The target is a bacterial thioredoxin: MEHLTLDTFKTKVFDFENSKEWKFEGDKPCIIDFYADWCGPCKMVAPILEELSKEYDGKVDIYKIDTEKEQELAGVFGIRSIPSILFVPMNAQPQMAAGALPKNAFEQAIKEVLSVEK

The starting binder is a nanobody: QVQLQESGGGLVQAGGSLRLSCAASGSISSFISATWYRQAPGKQREWVATMIGETLIFYASSVEGRFTLSRDNAKNTVYLQMNSLKPEDTAVYYCNLFYKRRSYWGQGTQVTVSS

Computed backbone of the complex, before any changes:
């Protein structure tokens, strides 16, 4: 799974430095995992996202953001707890979920929020 | 350096409404994001809502549908409209603005919701 930096987030997701209005830069819906290496629940989510990345290859992009390395991105989103999971559809506002989710909750969000079927 | 002043807190009955303001000493059109947090006595500071740019807004599940985050660039102010207030919403509410790799905090405003 690809890690986003400040610069790649701006090019692949949203250039918040040059746009005041939400404009998704990607060509597929995506999931973004805000995590840290010290975070136990984050480690539970990682293998689920790895499975989903394979299962939804070509339909949903799955990215990670290391909040310890990307402190500016964490600051922009007001991240105070991890994991935080961002669901970004093509044609609607993104949605944020706080905390670890089981695989079936991710699958439901992919269907209902991202409008993607297996 | 940007200075923030929260206001609009107070005592309100359950089911009531309050509008909190976060007034900045400089232009808020230049900040990247605005966040409200709250802290009840004896609890950790809790995230409430974040606005990125002018149109991307997220809410904590505990307040979604009841609270609305907005901004007025001409007044350099961010607002939190709080409707259908519950005793659980009692806390000091803090505004944070994020600008050029820095966070700016206000001193907080007390909200007390009586049953």
């Amino acid at each position: 799974m690809e890690h986003l930096t400040l610069d790649t987030f701006k090019t692949k997701v949203f250039d918040f430095e040059n746009s005041k209005e939400w404009k998704f830069e990607g060509d597929k819906p995506c999931i973004i995992d805000f995590y840290a290496d010290w975070c136990g629940p984050c480690k539970m989510v990682a293998p689920i996202l790895e499975e989903l990345s394979k299962e939804y290859d070509g339909k949903v992009d799955i990215y990670k953001i290391d909040t310890e390395k990307e402190q500016e991105l964490a600051g922009v989103f007001g991240i105070r707890s991890i994991p935080s999971i961002l669901f970004v559809p093509m044609n609607a506002q993104p949605q944020m979920a706080a905390g670890a989710l089981p695989k079936n909750a991710f699958e439901q969000a992919i269907k209902e929020v991202l409008s993607v079927e297996k | 350096q940007v200075q923030l002043q929260e206001s609009g807190g107070g005592l309100v009955q359950a089911g009531g409404s309050l509008r909190l303001s976060c007034a900045a000493s400089g232009s808020i059109s230049s900040f990247i994001s605005a966040t409200w947090y709250r802290q009840a006595p004896g609890k950790q500071r809790e995230w409430v809502a974040t606005m990125i740019g002018e149109t991307l807004i997220f809410y904590a599940s505990s307040v979604e549908g009841r609270f609305t985050l907005s901004r007025d660039n001409a007044k350099n102010t961010v607002y939190l409209q709080m409707n259908s207030l519950k005793p659980e919403d009692t806390a000091v509410y803090y505004c944070n603005l994020f600008y050029k790799r820095r966070s700016y905090w206000g001193q907080g405003t007390q909200v007390t919701v009586s049953s």

The site combines the target's helical stretch from Q71 to F77, strand residues L86, Q95 and M96, and loop residues including F14, F16, K20, W22 and P94. The binder meets it mainly through CDR2, with help from CDR1, CDR3 and the framework. Numbering is sequential along each chain, not by an antibody scheme.

All structures and binding changes here are computational predictions, not observations. Each mutant is made from the best design so far, the incumbent, and compared with it.

Should G53->I + F98->Y be avoided? The binder's G53, in CDR2, only grazes target K20, while F98, in CDR3, rests on target E72, G75 and V76. Yes, predicted binding drops sharply. Y98 keeps those partners and I53 reaches target F14, K20 and E21, but the binder loses hydrogen bonds from T50 to target F77 and from E54 to target K20. A bulky residue replacing glycine may distort CDR2.

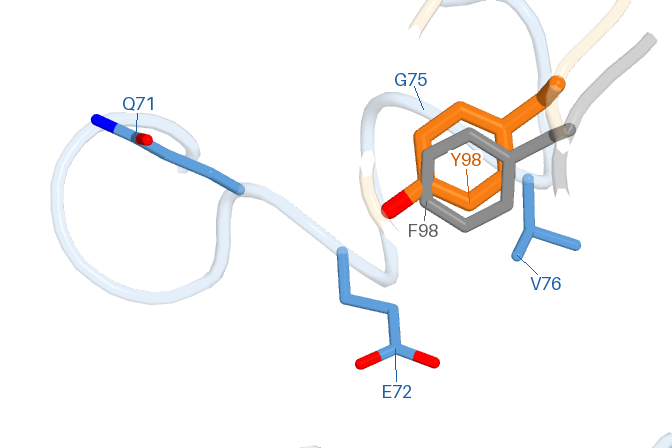
F98->Y beside target Q71, E72, G75 and V76, with the old side chain gray, the new one orange and the target blue. Each close-up shows one of several predicted models, with close polar atoms joined by dashes; the text follows the consensus of the predictions, so the two can differ.

Does F58->W + F98->L improve on the incumbent? The binder's F58, in CDR2, lies against target F77, L86, P94, Q95 and M96, and F98 covers the helix. No, predicted binding declines steeply, and the mutant cannot be placed reliably. Tryptophan may be too large for this patch, though the leucine could contribute.

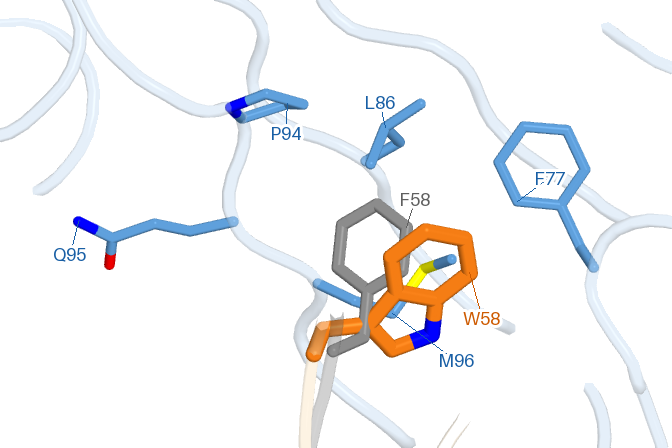
F58->W overlaid on the earlier pose, with target F77, L86, P94, Q95 and M96.

Is I52->V + F98->M better, worse or equivalent? The binder's I52, in CDR2, touches target V76 and F77, and F98 touches target E72, G75 and V76. It is a better binder in the model and becomes the incumbent. V52 adds target F14, M98 keeps the helix contacts, and binder R101 gains a salt bridge to target D7, although T50 loses its hydrogen bond. The smaller valine may settle more easily among the aromatic rings, but neither change is tested alone.

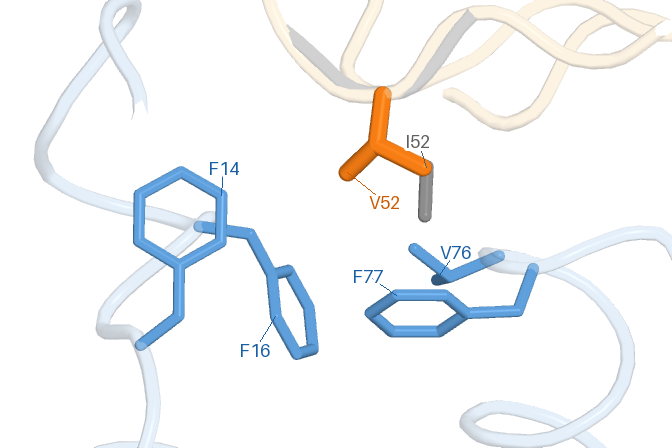
I52->V among target F14, F16, V76 and F77.

Should S33->F + T50->L be avoided? The binder's S33, in CDR1, touches target V76 and hydrogen-bonds to its backbone, while T50, in CDR2, leans on target F77. Yes, predicted binding falls heavily, with no dependable pose. Both changes put larger, nonpolar groups where small hydroxyl side chains sit close to the target.

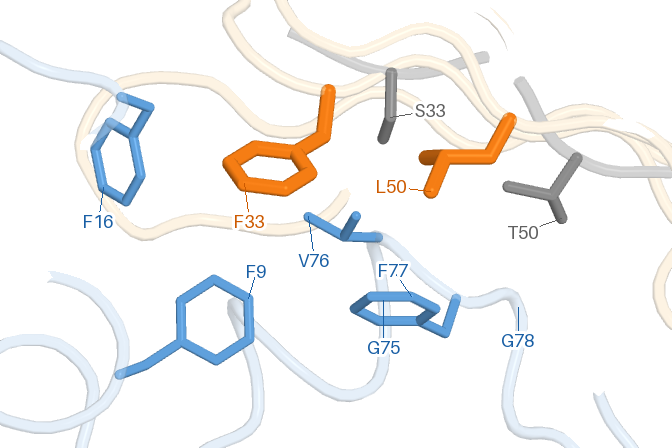
S33->F + T50->L near target G75, V76, F77 and G78.

Compared with the incumbent, does S33->Y + G53->A bind better? The binder's S33 bonds to the backbone of target V76, and G53 sits at the edge of target K20. No, predicted binding is far weaker and the placement uncertain. Tyrosine has a hydroxyl, but probably holds it too far out to replace serine's. Alanine may also restrict the loop.

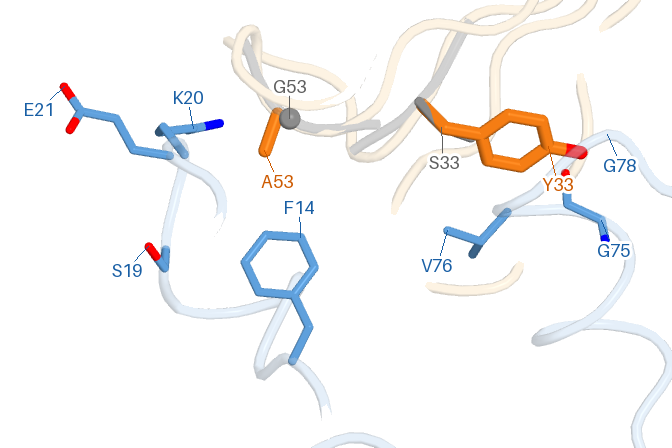
S33->Y + G53->A overlaid on the earlier pose, near target F14, K20, G75 and V76.

How does G53->A + T55->P rate: better, worse or equivalent? Near the binder's G53, which skims target K20, T55 touches target E21 and hydrogen-bonds to the backbone of target W22. It is predicted to be much worse, and no convincing complex emerges. Proline has neither a hydroxyl nor a backbone NH, and both changes limit the shapes this turn can adopt.

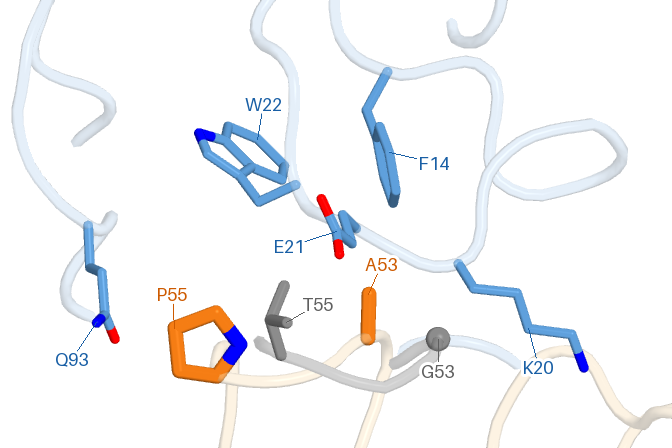
G53->A + T55->P beside target K20, E21, W22 and Q93.

Should F58->I + M98->Y be avoided? The binder's F58 spans the patch from target F77 to M96, and M98 lies on target E72, G75 and V76. No, the pair boosts predicted binding and is carried forward. Y98 keeps the packing and adds a hydrogen bond to target E72, while I58 holds target F77, Q95 and M96. Binder W47 now meets target M96, and S29 and T55 bond to target K20, though R101 loses its salt bridge. Tyrosine plausibly suits a surface that is partly nonpolar and partly acidic, which points to I53 as the problem in the first mutant.

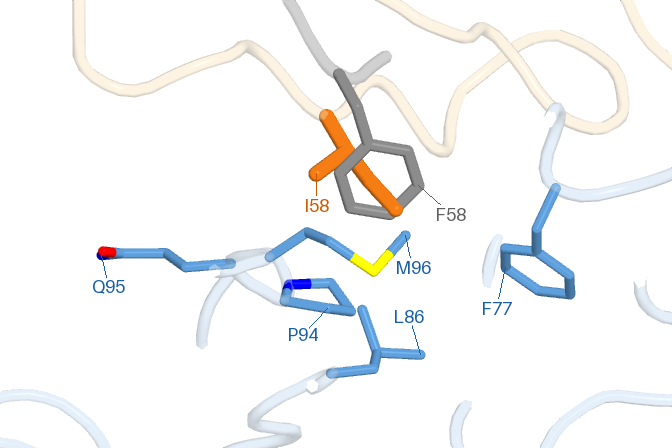
F58->I against target F77, L86, P94, Q95 and M96.

Is binding improved by S33->W + I58->V? The binder's S33 bonds to the backbone of target V76, and I58 contacts target F77, Q95 and M96. No, it declines greatly in the model, which finds no trustworthy pose. Another large ring at 33 is the likelier cause, although valine may underfill the space at 58.

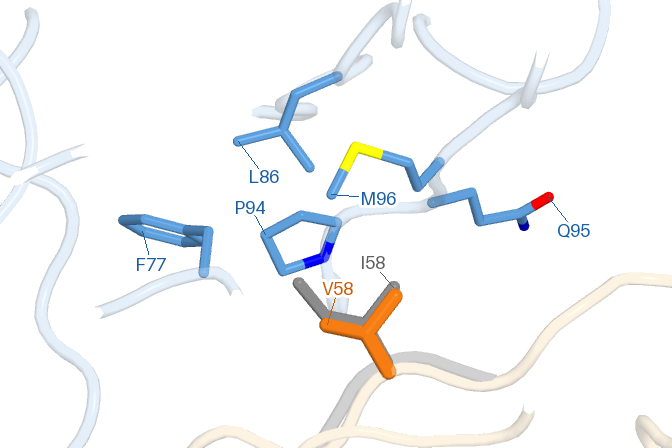
I58->V overlaid on the earlier pose, with target F77, L86, P94, Q95 and M96.

Is T50->V + L56->N better, worse or equivalent? The binder's T50 touches target F77, and L56, in CDR2, nestles among target F14, W22, F77 and P94. It is a much worse binder by prediction, with an unresolved position. Asparagine brings a polar amide into an aromatic pocket, while valine removes the hydroxyl at 50. Either could be costly.

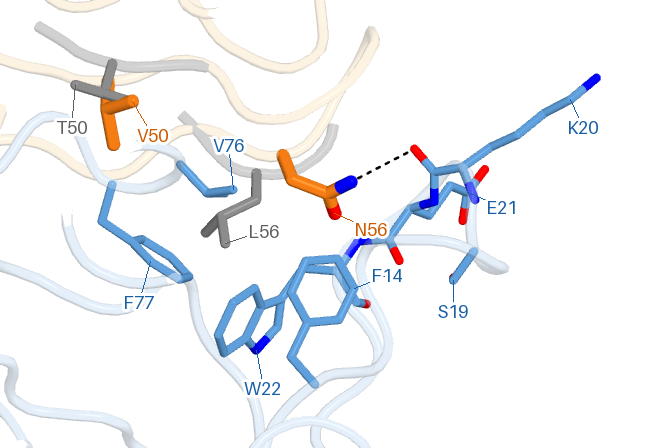
T50->V + L56->N near target F14, W22, V76 and F77.

Should S29->E + S33->Y be avoided? In CDR1, the binder's S29 bonds through its backbone to target K20, and S33 bonds to target V76. Yes, expected binding drops a long way, and the pose is unreliable. Glutamate could in principle keep a backbone bond, so suspicion falls on another aromatic residue crowding position 33.

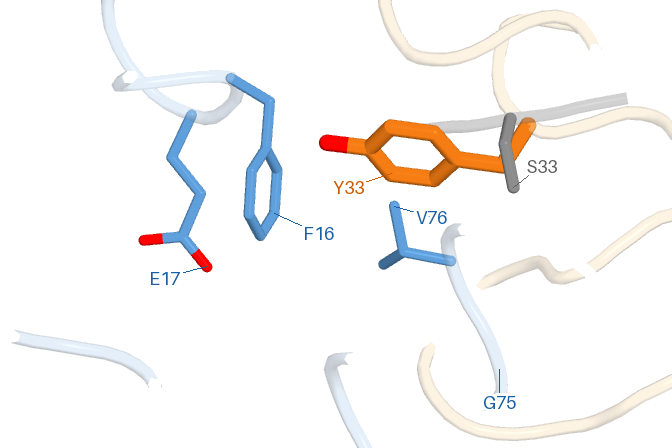
S33->Y near target F16, E17, G75 and V76.

Does G53->Q + L56->R bind better than the incumbent? The binder's G53 hardly meets target K20, whereas L56 fills the pocket of target F14, W22, F77 and P94. No, predicted binding is far lower, and the model cannot settle on a complex. Burying arginine's charge is probably expensive, and the turn again loses its glycine.

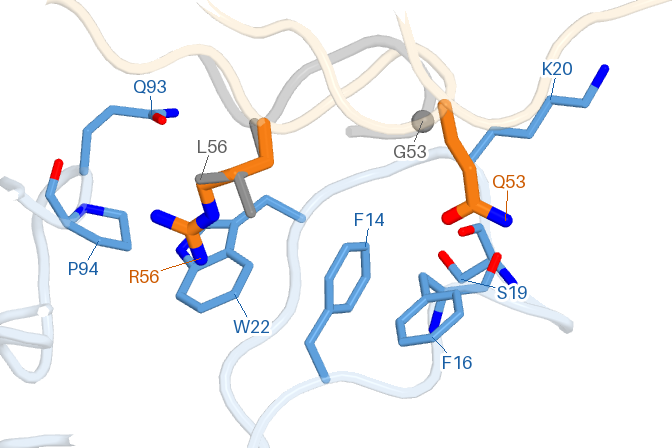
G53->Q + L56->R overlaid on the earlier pose, near target F14, K20, W22 and P94.

Where does T55->L + R101->M fall: better, worse or equivalent? The binder's T55 now hydrogen-bonds with target K20, W22 and Q93, and R101, in CDR3, bonds through its backbone to target E72. It is far worse in the prediction, with no credible placement. Leucine cannot replace threonine's hydroxyl, and methionine removes a positive charge near an acidic residue.

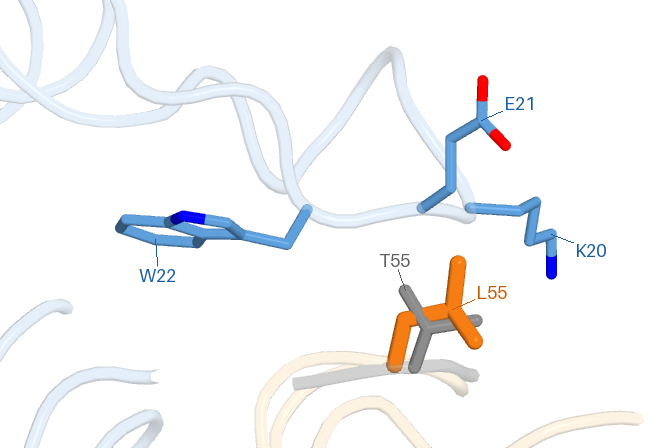
T55->L beside target K20, E21 and W22.

Should L56->P + R101->K be avoided? The binder's L56 sits against target F14, W22, F77 and P94, and the backbone of R101 bonds to target E72. Yes, modelled binding drops severely and the docking is uncertain. Lysine preserves the charge, so proline is the stronger suspect: it reaches less far than leucine and constrains the backbone.

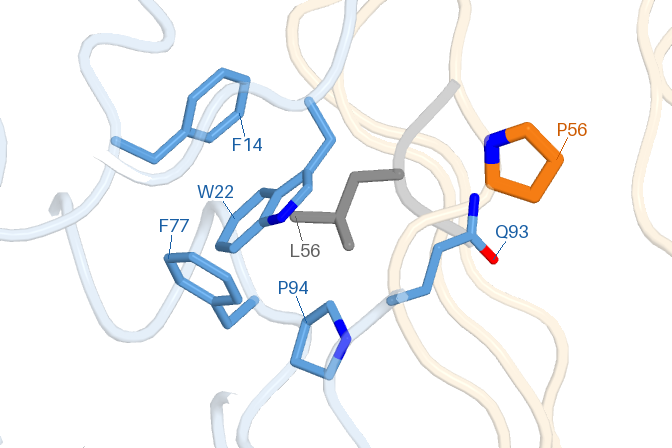
L56->P near target F14, W22, F77 and P94.

Is V52->I + I58->W an improvement on the incumbent? The binder's V52 touches target F14, F16, V76 and F77, and I58 touches target F77, Q95 and M96. No, predicted binding declines sharply, without a reliable pose. The starting design accommodates I52, while both mutants with W58 fare badly, which suggests a size limit at 58.

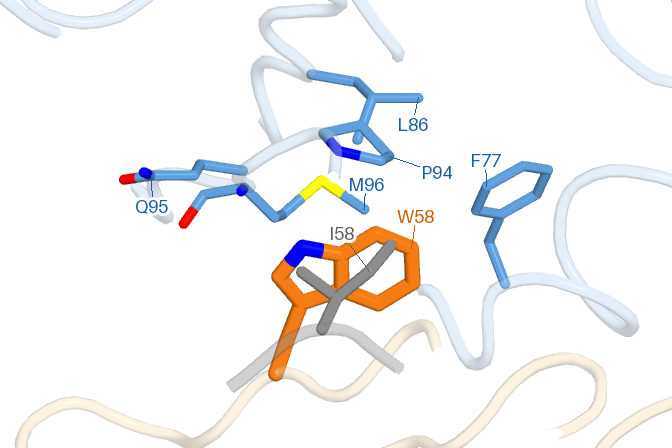
I58->W against target F77, L86, P94, Q95 and M96.

Is T50->N + N96->R better, worse or equivalent? The binder's T50 rests on target F77, and its N96, in CDR3, just brushes target R80. It is a better binder by prediction and takes over as the incumbent. N50 stays on target F77, and R96 hydrogen-bonds to the backbone of target G75. Binder W47 gains a bond to the backbone of target F77, while R101 loses its bond to target E72. Arginine's reach may let it satisfy an exposed carbonyl at the helix end, but its share of the gain cannot be separated from asparagine's.

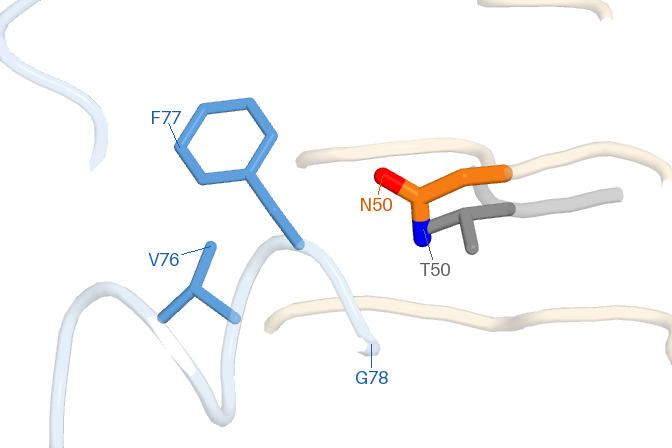
T50->N beside target V76, F77 and G78.

Should I32->L + Y59->F be avoided? The binder's I32, in CDR1, lies on target F16 and V76, and Y59, in CDR2, pairs backbone to backbone with target M96. Not necessarily; the pair is predicted to be neutral, so the incumbent stays. Both residues keep their contacts, although binder S29, W47 and V52 lose some. Leucine offers similar nonpolar bulk, and a backbone bond does not need tyrosine's hydroxyl.

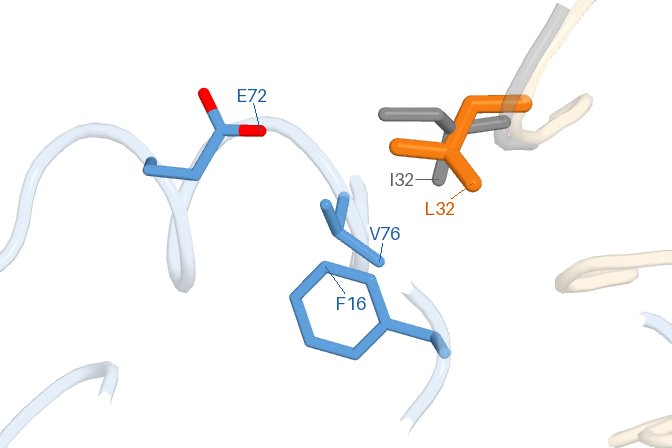
I32->L near target F16, E72 and V76.

Compared with the incumbent, does I32->L + T55->Y improve binding? The binder's I32 touches target F16 and V76, and T55 hydrogen-bonds with target K20, W22 and Q93. No, predicted binding falls markedly. L32 keeps its partners, while Y55 lies against target K20 and E21 and retains only the bond to target Q93. Since L32 is tolerated in the previous mutant, the likely cause is tyrosine trading hydrogen bonds for surface packing.

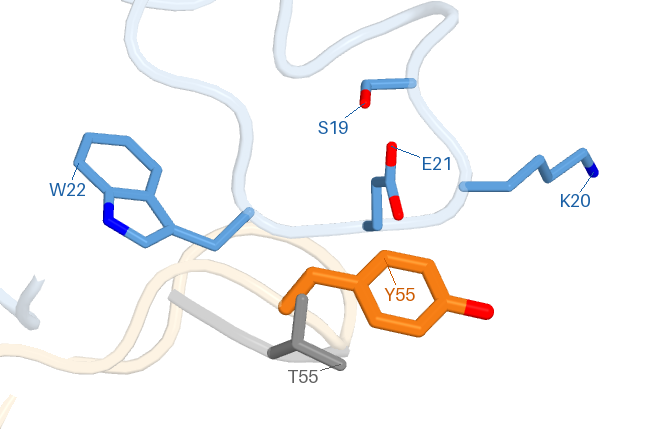
T55->Y beside target S19, K20, E21 and W22.

The best design carries T50->N + I52->V + F58->I + N96->R + F98->Y. It is predicted to bind far better than the start, with a confidently modelled interface: QVQLQESGGGLVQAGGSLRLSCAASGSISSFISATWYRQAPGKQREWVANMVGETLIIYASSVEGRFTLSRDNAKNTVYLQMNSLKPEDTAVYYCRLYYKRRSYWGQGTQVTVSS

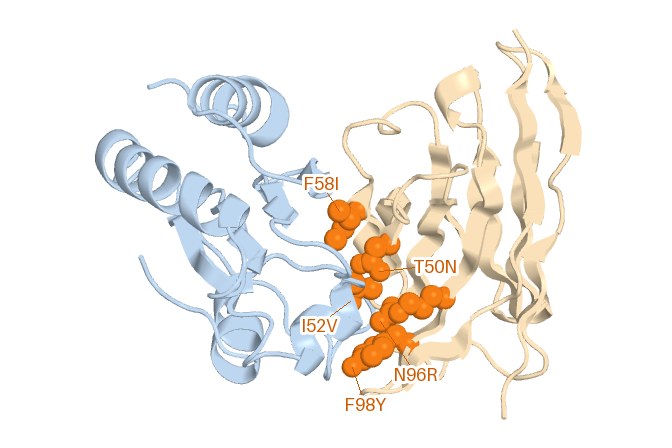
The whole final complex, with the target pale blue, the binder pale orange and the side chains that differ from the start as orange spheres.

For this target, the predictions favor medium-sized nonpolar side chains on the aromatic surface around target F14, F16, W22 and F77. The binder supplies valine at 52, leucine at 56, isoleucine at 58, and isoleucine or leucine at 32. Along the target helix, they favor tyrosine at binder position 98, which both packs and bonds to target E72, and arginine at 96, which reaches the backbone of target G75.

Around this core, the favored binder residues are small or polar: serine at 33, asparagine at 50, glycine at 53 and threonine at 55. S33 and T55 bond to the target's backbone, as do framework residues Y37 and W47, and the binder's main chain at 59 pairs with target M96.

The predictions argue against aromatic rings at binder position 33, nonpolar replacements at 50, any tested substitute for G53 or T55, polar residues or proline at 56, and tryptophan at 58. Every mutant carries paired changes, so these preferences are inferences, firmest where a position behaves the same way with different partners.